# Side-chain swaps in a minibinder against a DUF2383 domain-containing protein

The target was a DUF2383 domain-containing protein from Pseudomonadaceae.

Target sequence: MPTLDKTITQLNHLLLACEDGQLAYRRFAADAEASDLQQLFDTWAAEHALVIDLTQAQIATYGGRPSDHPSLQGVLREGWYSLKALVAPVHDDARLHAALEVEQQVRRCFEALFDEPLSPEFRQQLSEPHKRALERDTQIRALLENPVQRDSSSSG

Starting binder sequence: GRERERRRLERRERRLIDRLRELNEELAEAGDDDDRRERVLRRQFRVLRELRRVSRRLVELDGDEDAERSLEILDRMEDAINQLMRRIEERRRQ

Modelled complex:
């Protein structure tokens, strides 16, 4: 028999990774130099929000208690990003590197969750968010390799 | 006992996290107002000091790896606070 406690734990790990990611992306969008990156970070924050809702609902269905706030580490990182931007110019490459770290954590949490005995229905519900997480990782790497694809920051 | 202390520390941590989230937003809202920035930075510093105490105690109780990682990131945020405070002080002297 599968243990719901372990499955709930893995769901909470994904939930927290997305709560921390949403917080980070909102800060990145507020501070980004390029307007196309501002829009992209806003979109990615919304995608994390959808996974937050999905995982919260599933944890509740299993009788667990879902987290409703970011982790201490997430809040500390968000504050640090904001402070560094005020001390010296932080360029969009640094935000993209931080975004890559966010997505790598989310991806690890998805993979750990898929190792659990999830219902076929719930696995299907996670299919599109998981695909989007992989696509975000790929897009971040492409942006870091080809900076000229970004919109001109001088036009705002 | 030990479990009671852990629960008390976790409740304190949650309140401090909530306060830090508010202060992070207040800093962003301060714009170029150095007097307002300084007031927020001092409050952030006080909250970070309390979070450090809580995190250190959680490490002592059971080797909490999340608390150890939080201490590392907390150091970075304190350093950034100190750097910005020095820049504000320099601007006031000029």

All structures and binding effects described here were computed, and none was measured.

## Leucine 48 to glycine, serine 70 to arginine, alanine 80 to isoleucine

The binder was altered by these three swaps, and its predicted grip was greatly loosened. Its Leu48 had grazed target Leu76, while its Ser70 and Ala80 had rested against target Leu72 and Leu83, respectively. The mutant could not be placed reliably. Glycine may have destabilized the second helix, or the larger side chains may have crowded the interface. The starting design remained the baseline, to be replaced only by a mutant that improved on it.

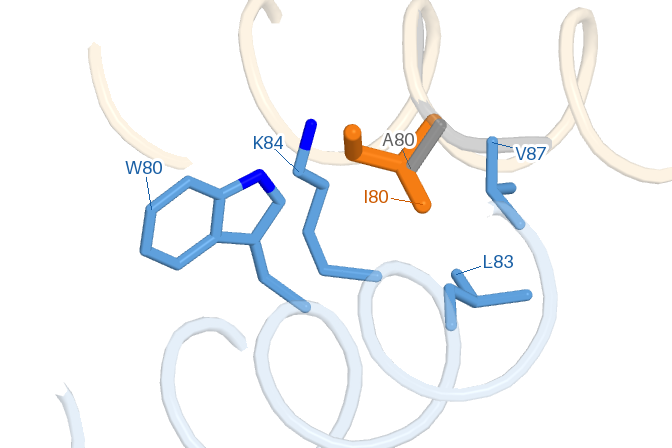
Alanine 80 (gray) to isoleucine (orange), overlaid on the baseline pose, with target Trp80, Leu83, Lys84 and Val87 (blue). In every panel, a dashed line is a polar contact in that particular model; the discussion ignores those that don't recur across predictions.

## Glutamate 25 to serine, isoleucine 81 to valine

Once both swaps were in the sequence, predicted affinity was lower. Binder position 25 lost a faint contact with target Arg27. The shorter Val81 still reached target Leu83, but nearby packing shifted, and binder Ile73 left target Gln73 and Arg77. Neither swap could be blamed alone.

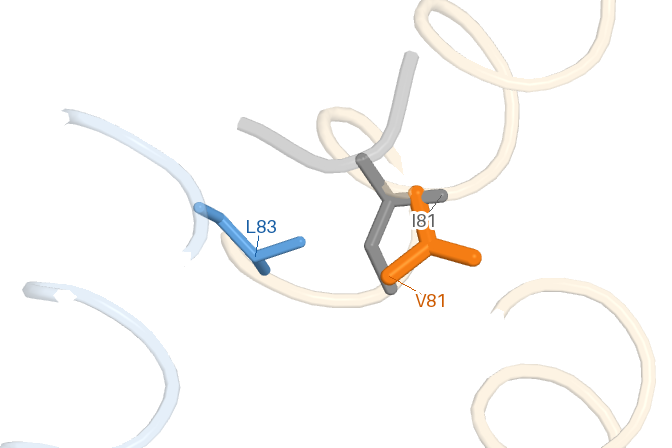
Isoleucine 81 to valine, beside target Leu83.

## Methionine 77 to tyrosine, leucine 84 to tyrosine

When these two tyrosines were put into the binder, computed affinity fell. Tyr77 kept methionine's contacts with target Leu76, Gly79 and Leu83, and Tyr84 touched target Leu83 as well as Leu86 and Val87. However, binder Leu27 and Gln83 lost target Leu83 and Val87, respectively, suggesting that the rigid rings displaced their neighbors.

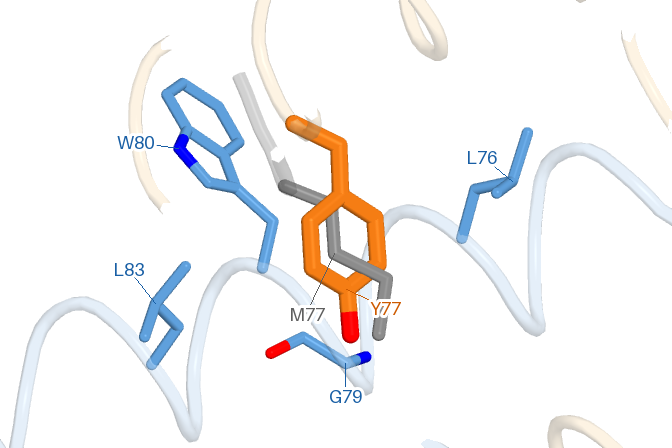
Methionine 77 to tyrosine, with target Leu76, Gly79, Trp80 and Leu83.

## Arginine 14 to tyrosine

Changing arginine 14 to tyrosine, in the first helix, tightened the binder's modelled grip. Arginine had only brushed target His69, whereas tyrosine lay against it and hydrogen-bonded to target Asp68. Binder Ile17 also reached that histidine. A ring tipped with a hydroxyl apparently suited this loop, offering both a flat surface and a polar partner. This mutant became the baseline.

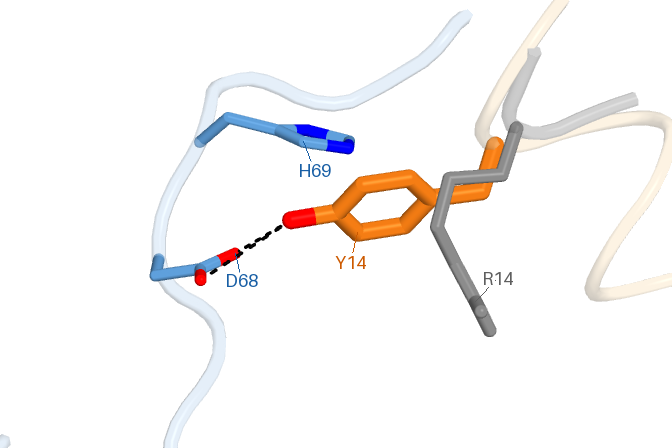
Arginine 14 to tyrosine, with target Asp68 and His69.

## Glutamate 13 to valine

Once glutamate 13 had been changed to valine, expected affinity was lower. Valine settled against target Leu72, which glutamate had only skimmed, and binder Asp66 gained contacts too. Yet binder Tyr14 lost its bond to target Asp68, and binder Ile17 and Leu20 left target His69 and Leu76, respectively. These losses probably outweighed the local hydrophobic gain.

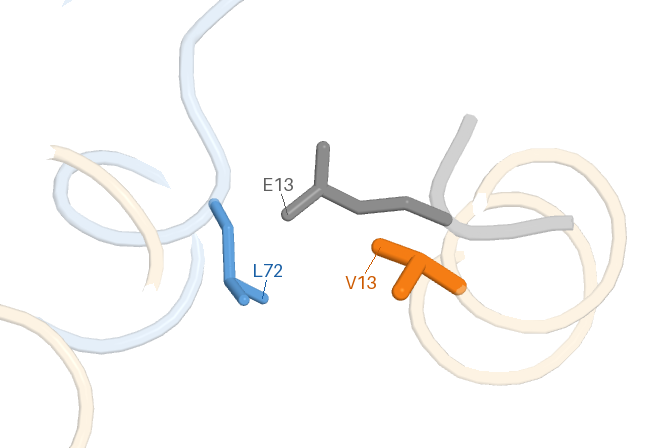
Glutamate 13 to valine, beside target Leu72.

## Leucine 20 to methionine, methionine 77 to aspartate, glutamine 83 to asparagine

When these swaps entered the binder, predicted affinity fell sharply. No dependable complex emerged. Binder Leu20 had covered target Val75 and Leu76, and binder Gln83 had grazed target Val87. Aspartate was a plausible, though unisolated, cause, since it put a charge where Met77 had met the target's nonpolar Leu76, Gly79 and Leu83.

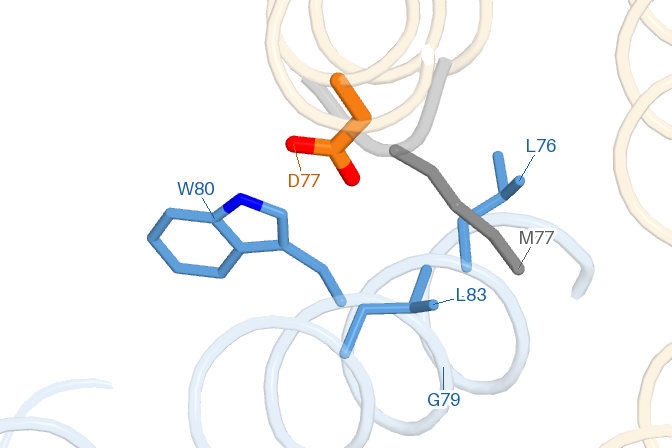
Methionine 77 to aspartate, overlaid on the baseline pose, with target Leu76, Gly79, Trp80 and Leu83.

## Leucine 20 to tyrosine

The first helix was altered by changing leucine 20 to tyrosine, and the computed grip was thereby loosened. The ring kept target Val75 but traded target Leu76 for Gly79. Hydrogen bonds vanished from binder Asn24 to target Glu78 and the Val75 backbone, and from binder Tyr14 to target Asp68. Tyrosine seemed too bulky for this site.

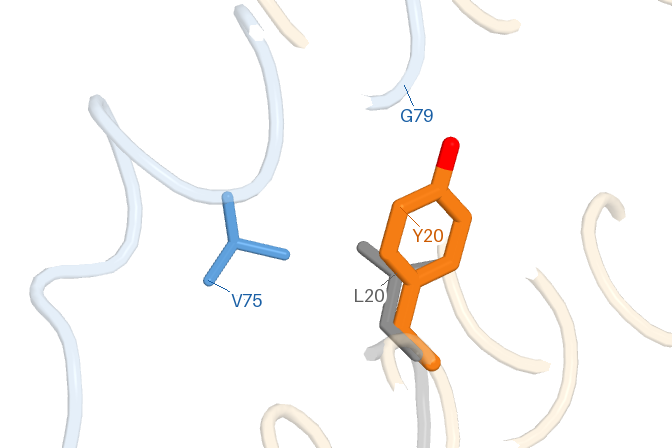
Leucine 20 to tyrosine, with target Val75 and Gly79 and the old binder overlaid on the new pose.

## Isoleucine 17 to valine, aspartate 66 to glutamate, leucine 84 to tyrosine

With these three swaps in the sequence, modelled affinity was lower. Val17 retained target His69, Leu72 and Val75, Tyr84 retained target Leu86 and Val87, and Glu66 added a hydrogen bond to target Gln73. The contacts did not explain the decline.

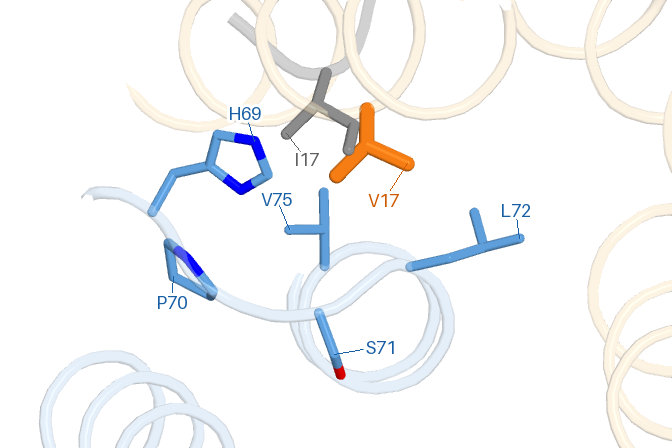
Isoleucine 17 to valine, with target His69, Leu72 and Val75.

## Leucine 74 to histidine, isoleucine 81 to arginine, arginine 87 to glutamine

When these swaps were put into the third helix, predicted affinity rose. His74 and Arg81 inherited the contacts with target Leu76 and Leu83, respectively, arginine presumably using its hydrocarbon stem. Gln87 preserved the hydrogen bond to the backbone of target Val87 and also nestled against that residue. No swap could be credited alone, and all three joined the baseline.

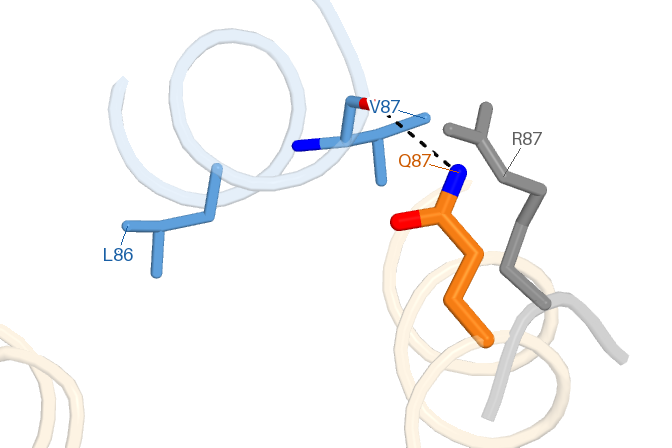
Arginine 87 to glutamine, with target Leu86 and Val87.

## Leucine 20 to valine, serine 70 to tyrosine, isoleucine 73 to tryptophan

The binder received these three swaps, and its expected grip slackened. Val20 still touched target Val75, while Tyr70 added target Gln73 and Trp73 added target Trp80 to their existing partners. Binder Glu13, however, lost target Leu72. The larger rings may have reached further at the expense of fit.

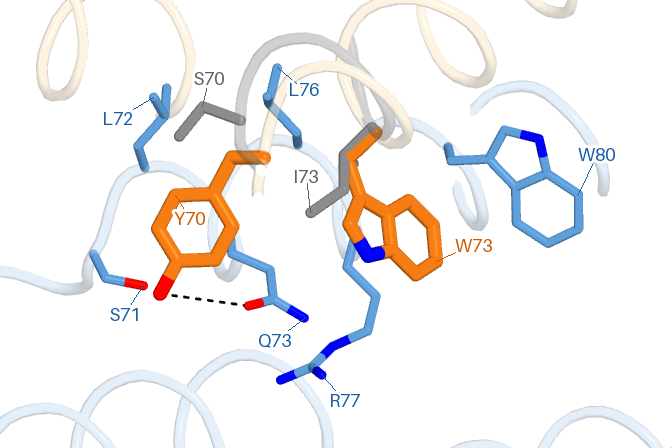
Isoleucine 73 to tryptophan and serine 70 to tyrosine, with target Leu72, Gln73, Leu76, Arg77 and Trp80.

## Arginine 81 to threonine

Once arginine 81 had been changed to threonine, computed affinity was far lower. The binder adopted a different pose, in which position 81 left target Leu83 and only grazed target Leu76. Together with the earlier mutant carrying valine here, this suggested a need for a larger side chain, such as isoleucine or arginine.

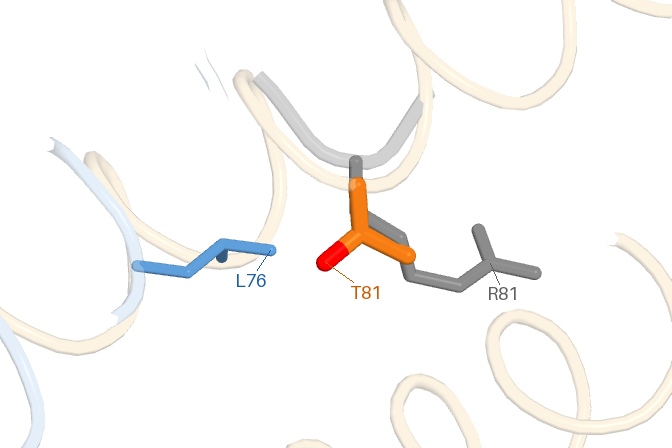
Arginine 81 to threonine, with target Leu76 and the old binder overlaid on the new pose.

## Isoleucine 17 to threonine, alanine 80 to threonine

When both threonines were put into the binder, predicted affinity dropped steeply. No trustworthy pose was found. Binder Ile17 had contacted target His69, Leu72 and Val75, and binder Ala80 had met target Leu83, so each swap brought a hydroxyl into largely nonpolar packing.

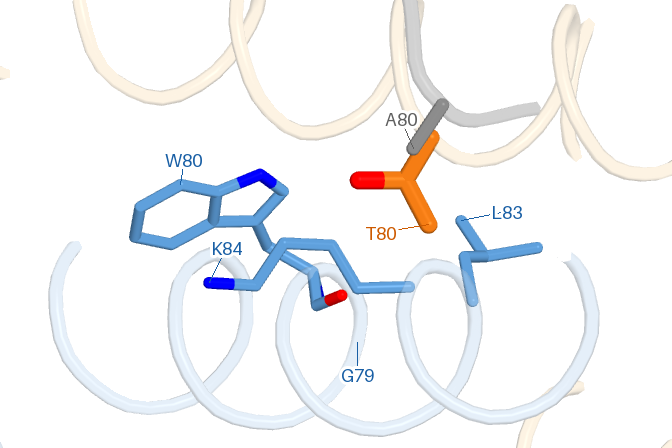
Alanine 80 to threonine, overlaid on the baseline pose, with target Gly79, Trp80, Leu83 and Lys84.

## Isoleucine 17 to threonine, arginine 76 to tyrosine

The binder was altered by this pair of swaps, and its modelled grip was thereby tightened. Thr17 kept isoleucine's partners, and Tyr76 replaced arginine against target Trp80, plausibly a better match of ring to ring. The backbone of binder Tyr14 gained a hydrogen bond to target His69, although binder Leu84 lost target Val87. Both swaps entered the baseline. The tolerance of Thr17 here pointed to Thr80 as the previous mutant's likelier problem.

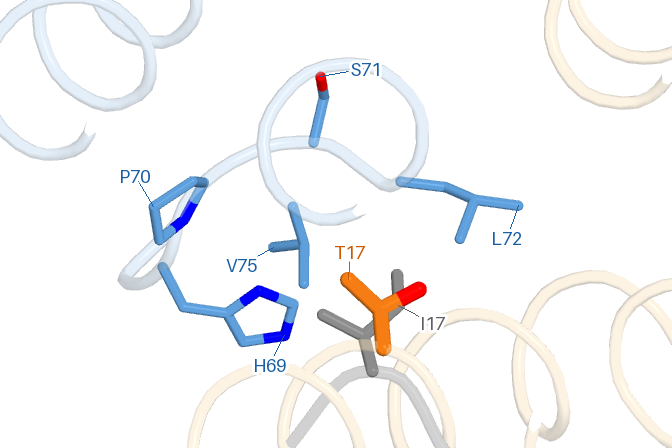
Isoleucine 17 to threonine, with target His69, Leu72 and Val75.

## Aspartate 18 to asparagine

With aspartate 18 changed to asparagine, expected affinity was lower. Aspartate had leaned on target His69, which asparagine scarcely reached. That histidine also lost its contact with binder Thr17 and its bond to the binder's Tyr14 backbone. Because the swap hardly changed size, the negative charge may have helped hold the histidine in place.

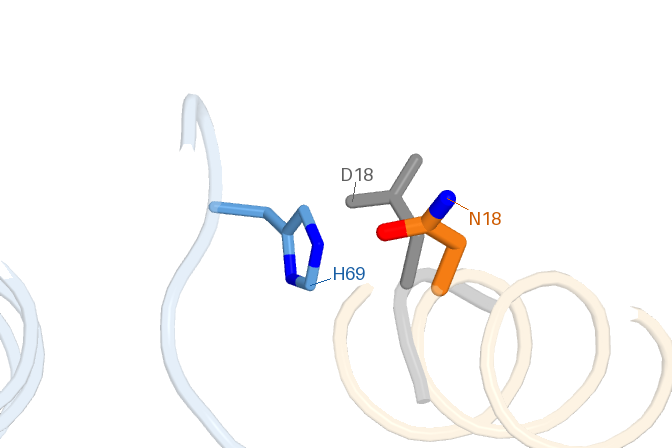
Aspartate 18 to asparagine, beside target His69.

## Tyrosine 14 to alanine, glutamine 44 to histidine, tyrosine 76 to phenylalanine

When these swaps were introduced, computed affinity fell markedly. Phe76 still met target Trp80, and His44, like glutamine, only skimmed target Leu83. Ala14, however, lost all of tyrosine's interactions with target Asp68 and His69, and binder Thr17 also left that histidine. Release of this loop was the most plausible cause, although no mutant isolated it.

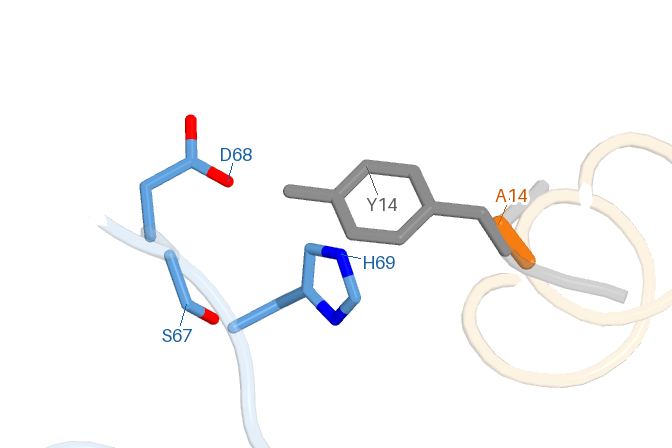
Tyrosine 14 to alanine, with target Ser67, Asp68 and His69.

## Glutamate 13 to aspartate

Changing glutamate 13 to aspartate greatly loosened the binder's predicted grip. Glutamate had lain against target Leu72, and the mutant had no reliable pose. Aspartate kept the charge but was one methylene shorter, so reach may have mattered, as it may have with valine. Aspartate's weaker preference for helices could also have contributed.

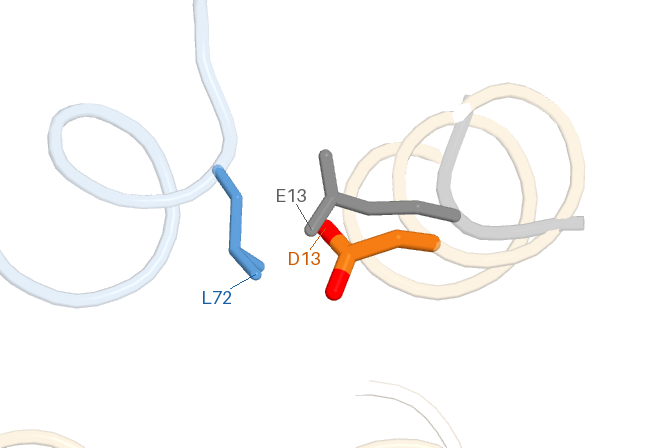
Glutamate 13 to aspartate, overlaid on the baseline pose, beside target Leu72.

## Glutamate 13 to aspartate, glutamine 44 to glutamate, glutamine 87 to glutamate

Once these three swaps were in the sequence, modelled affinity was far lower. The binder again could not be positioned with confidence. In the baseline, its Glu13 had met target Leu72, its Gln44 had brushed target Leu83, and its Gln87 had engaged target Val87. Since Asp13 alone had caused a large decline, the effect of the new glutamates remained unresolved.

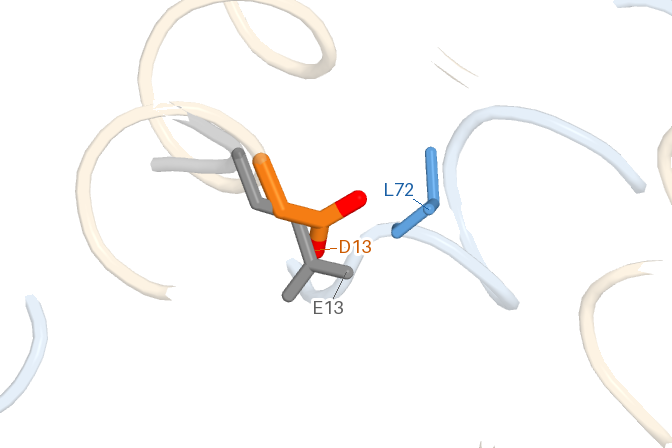
Glutamate 13 to aspartate in the triple mutant, overlaid on the baseline pose, beside target Leu72.

## The final design and what the predictions favored

The best design carried Tyr14, Thr17, His74, Tyr76, Arg81 and Gln87. It was predicted to bind far better than the starting design, and its interface was modelled with confidence.

Final binder sequence: GRERERRRLERREYRLTDRLRELNEELAEAGDDDDRRERVLRRQFRVLRELRRVSRRLVELDGDEDAERSLEIHDYMEDARNQLMRQIEERRRQ

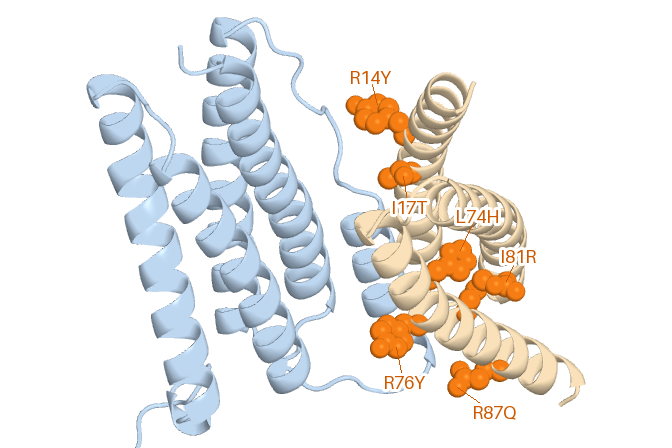
The final complex, with the target pale blue, the binder pale orange and the changed side chains as orange spheres.

Around the target's Asp68, His69 and Leu72, the predictions favored a first binder helix offering a long glutamate at 13, a hydrogen-bonding aromatic at 14, threonine or isoleucine at 17 and aspartate at 18. Further along, they favored the medium-sized, aliphatic binder Leu20 against target Val75 and Leu76, leaving binder Asn24 able to bond to target Glu78 and the Val75 backbone.

Along the target's largely hydrophobic helix, the preferred binder set a flexible Met77 between target Leu76 and Leu83, an aromatic Tyr76 against target Trp80, a small Ala80 and a long Arg81 against target Leu83, and the amide of Gln87 against target Val87. Several of these preferences rested on combined swaps. The predictions argued against shortening binder positions 13 or 81, neutralizing 18 or placing tyrosine at 20 and, less certainly, against removing the ring at 14, charging 77 or adding bulk at 70, 80 or 84.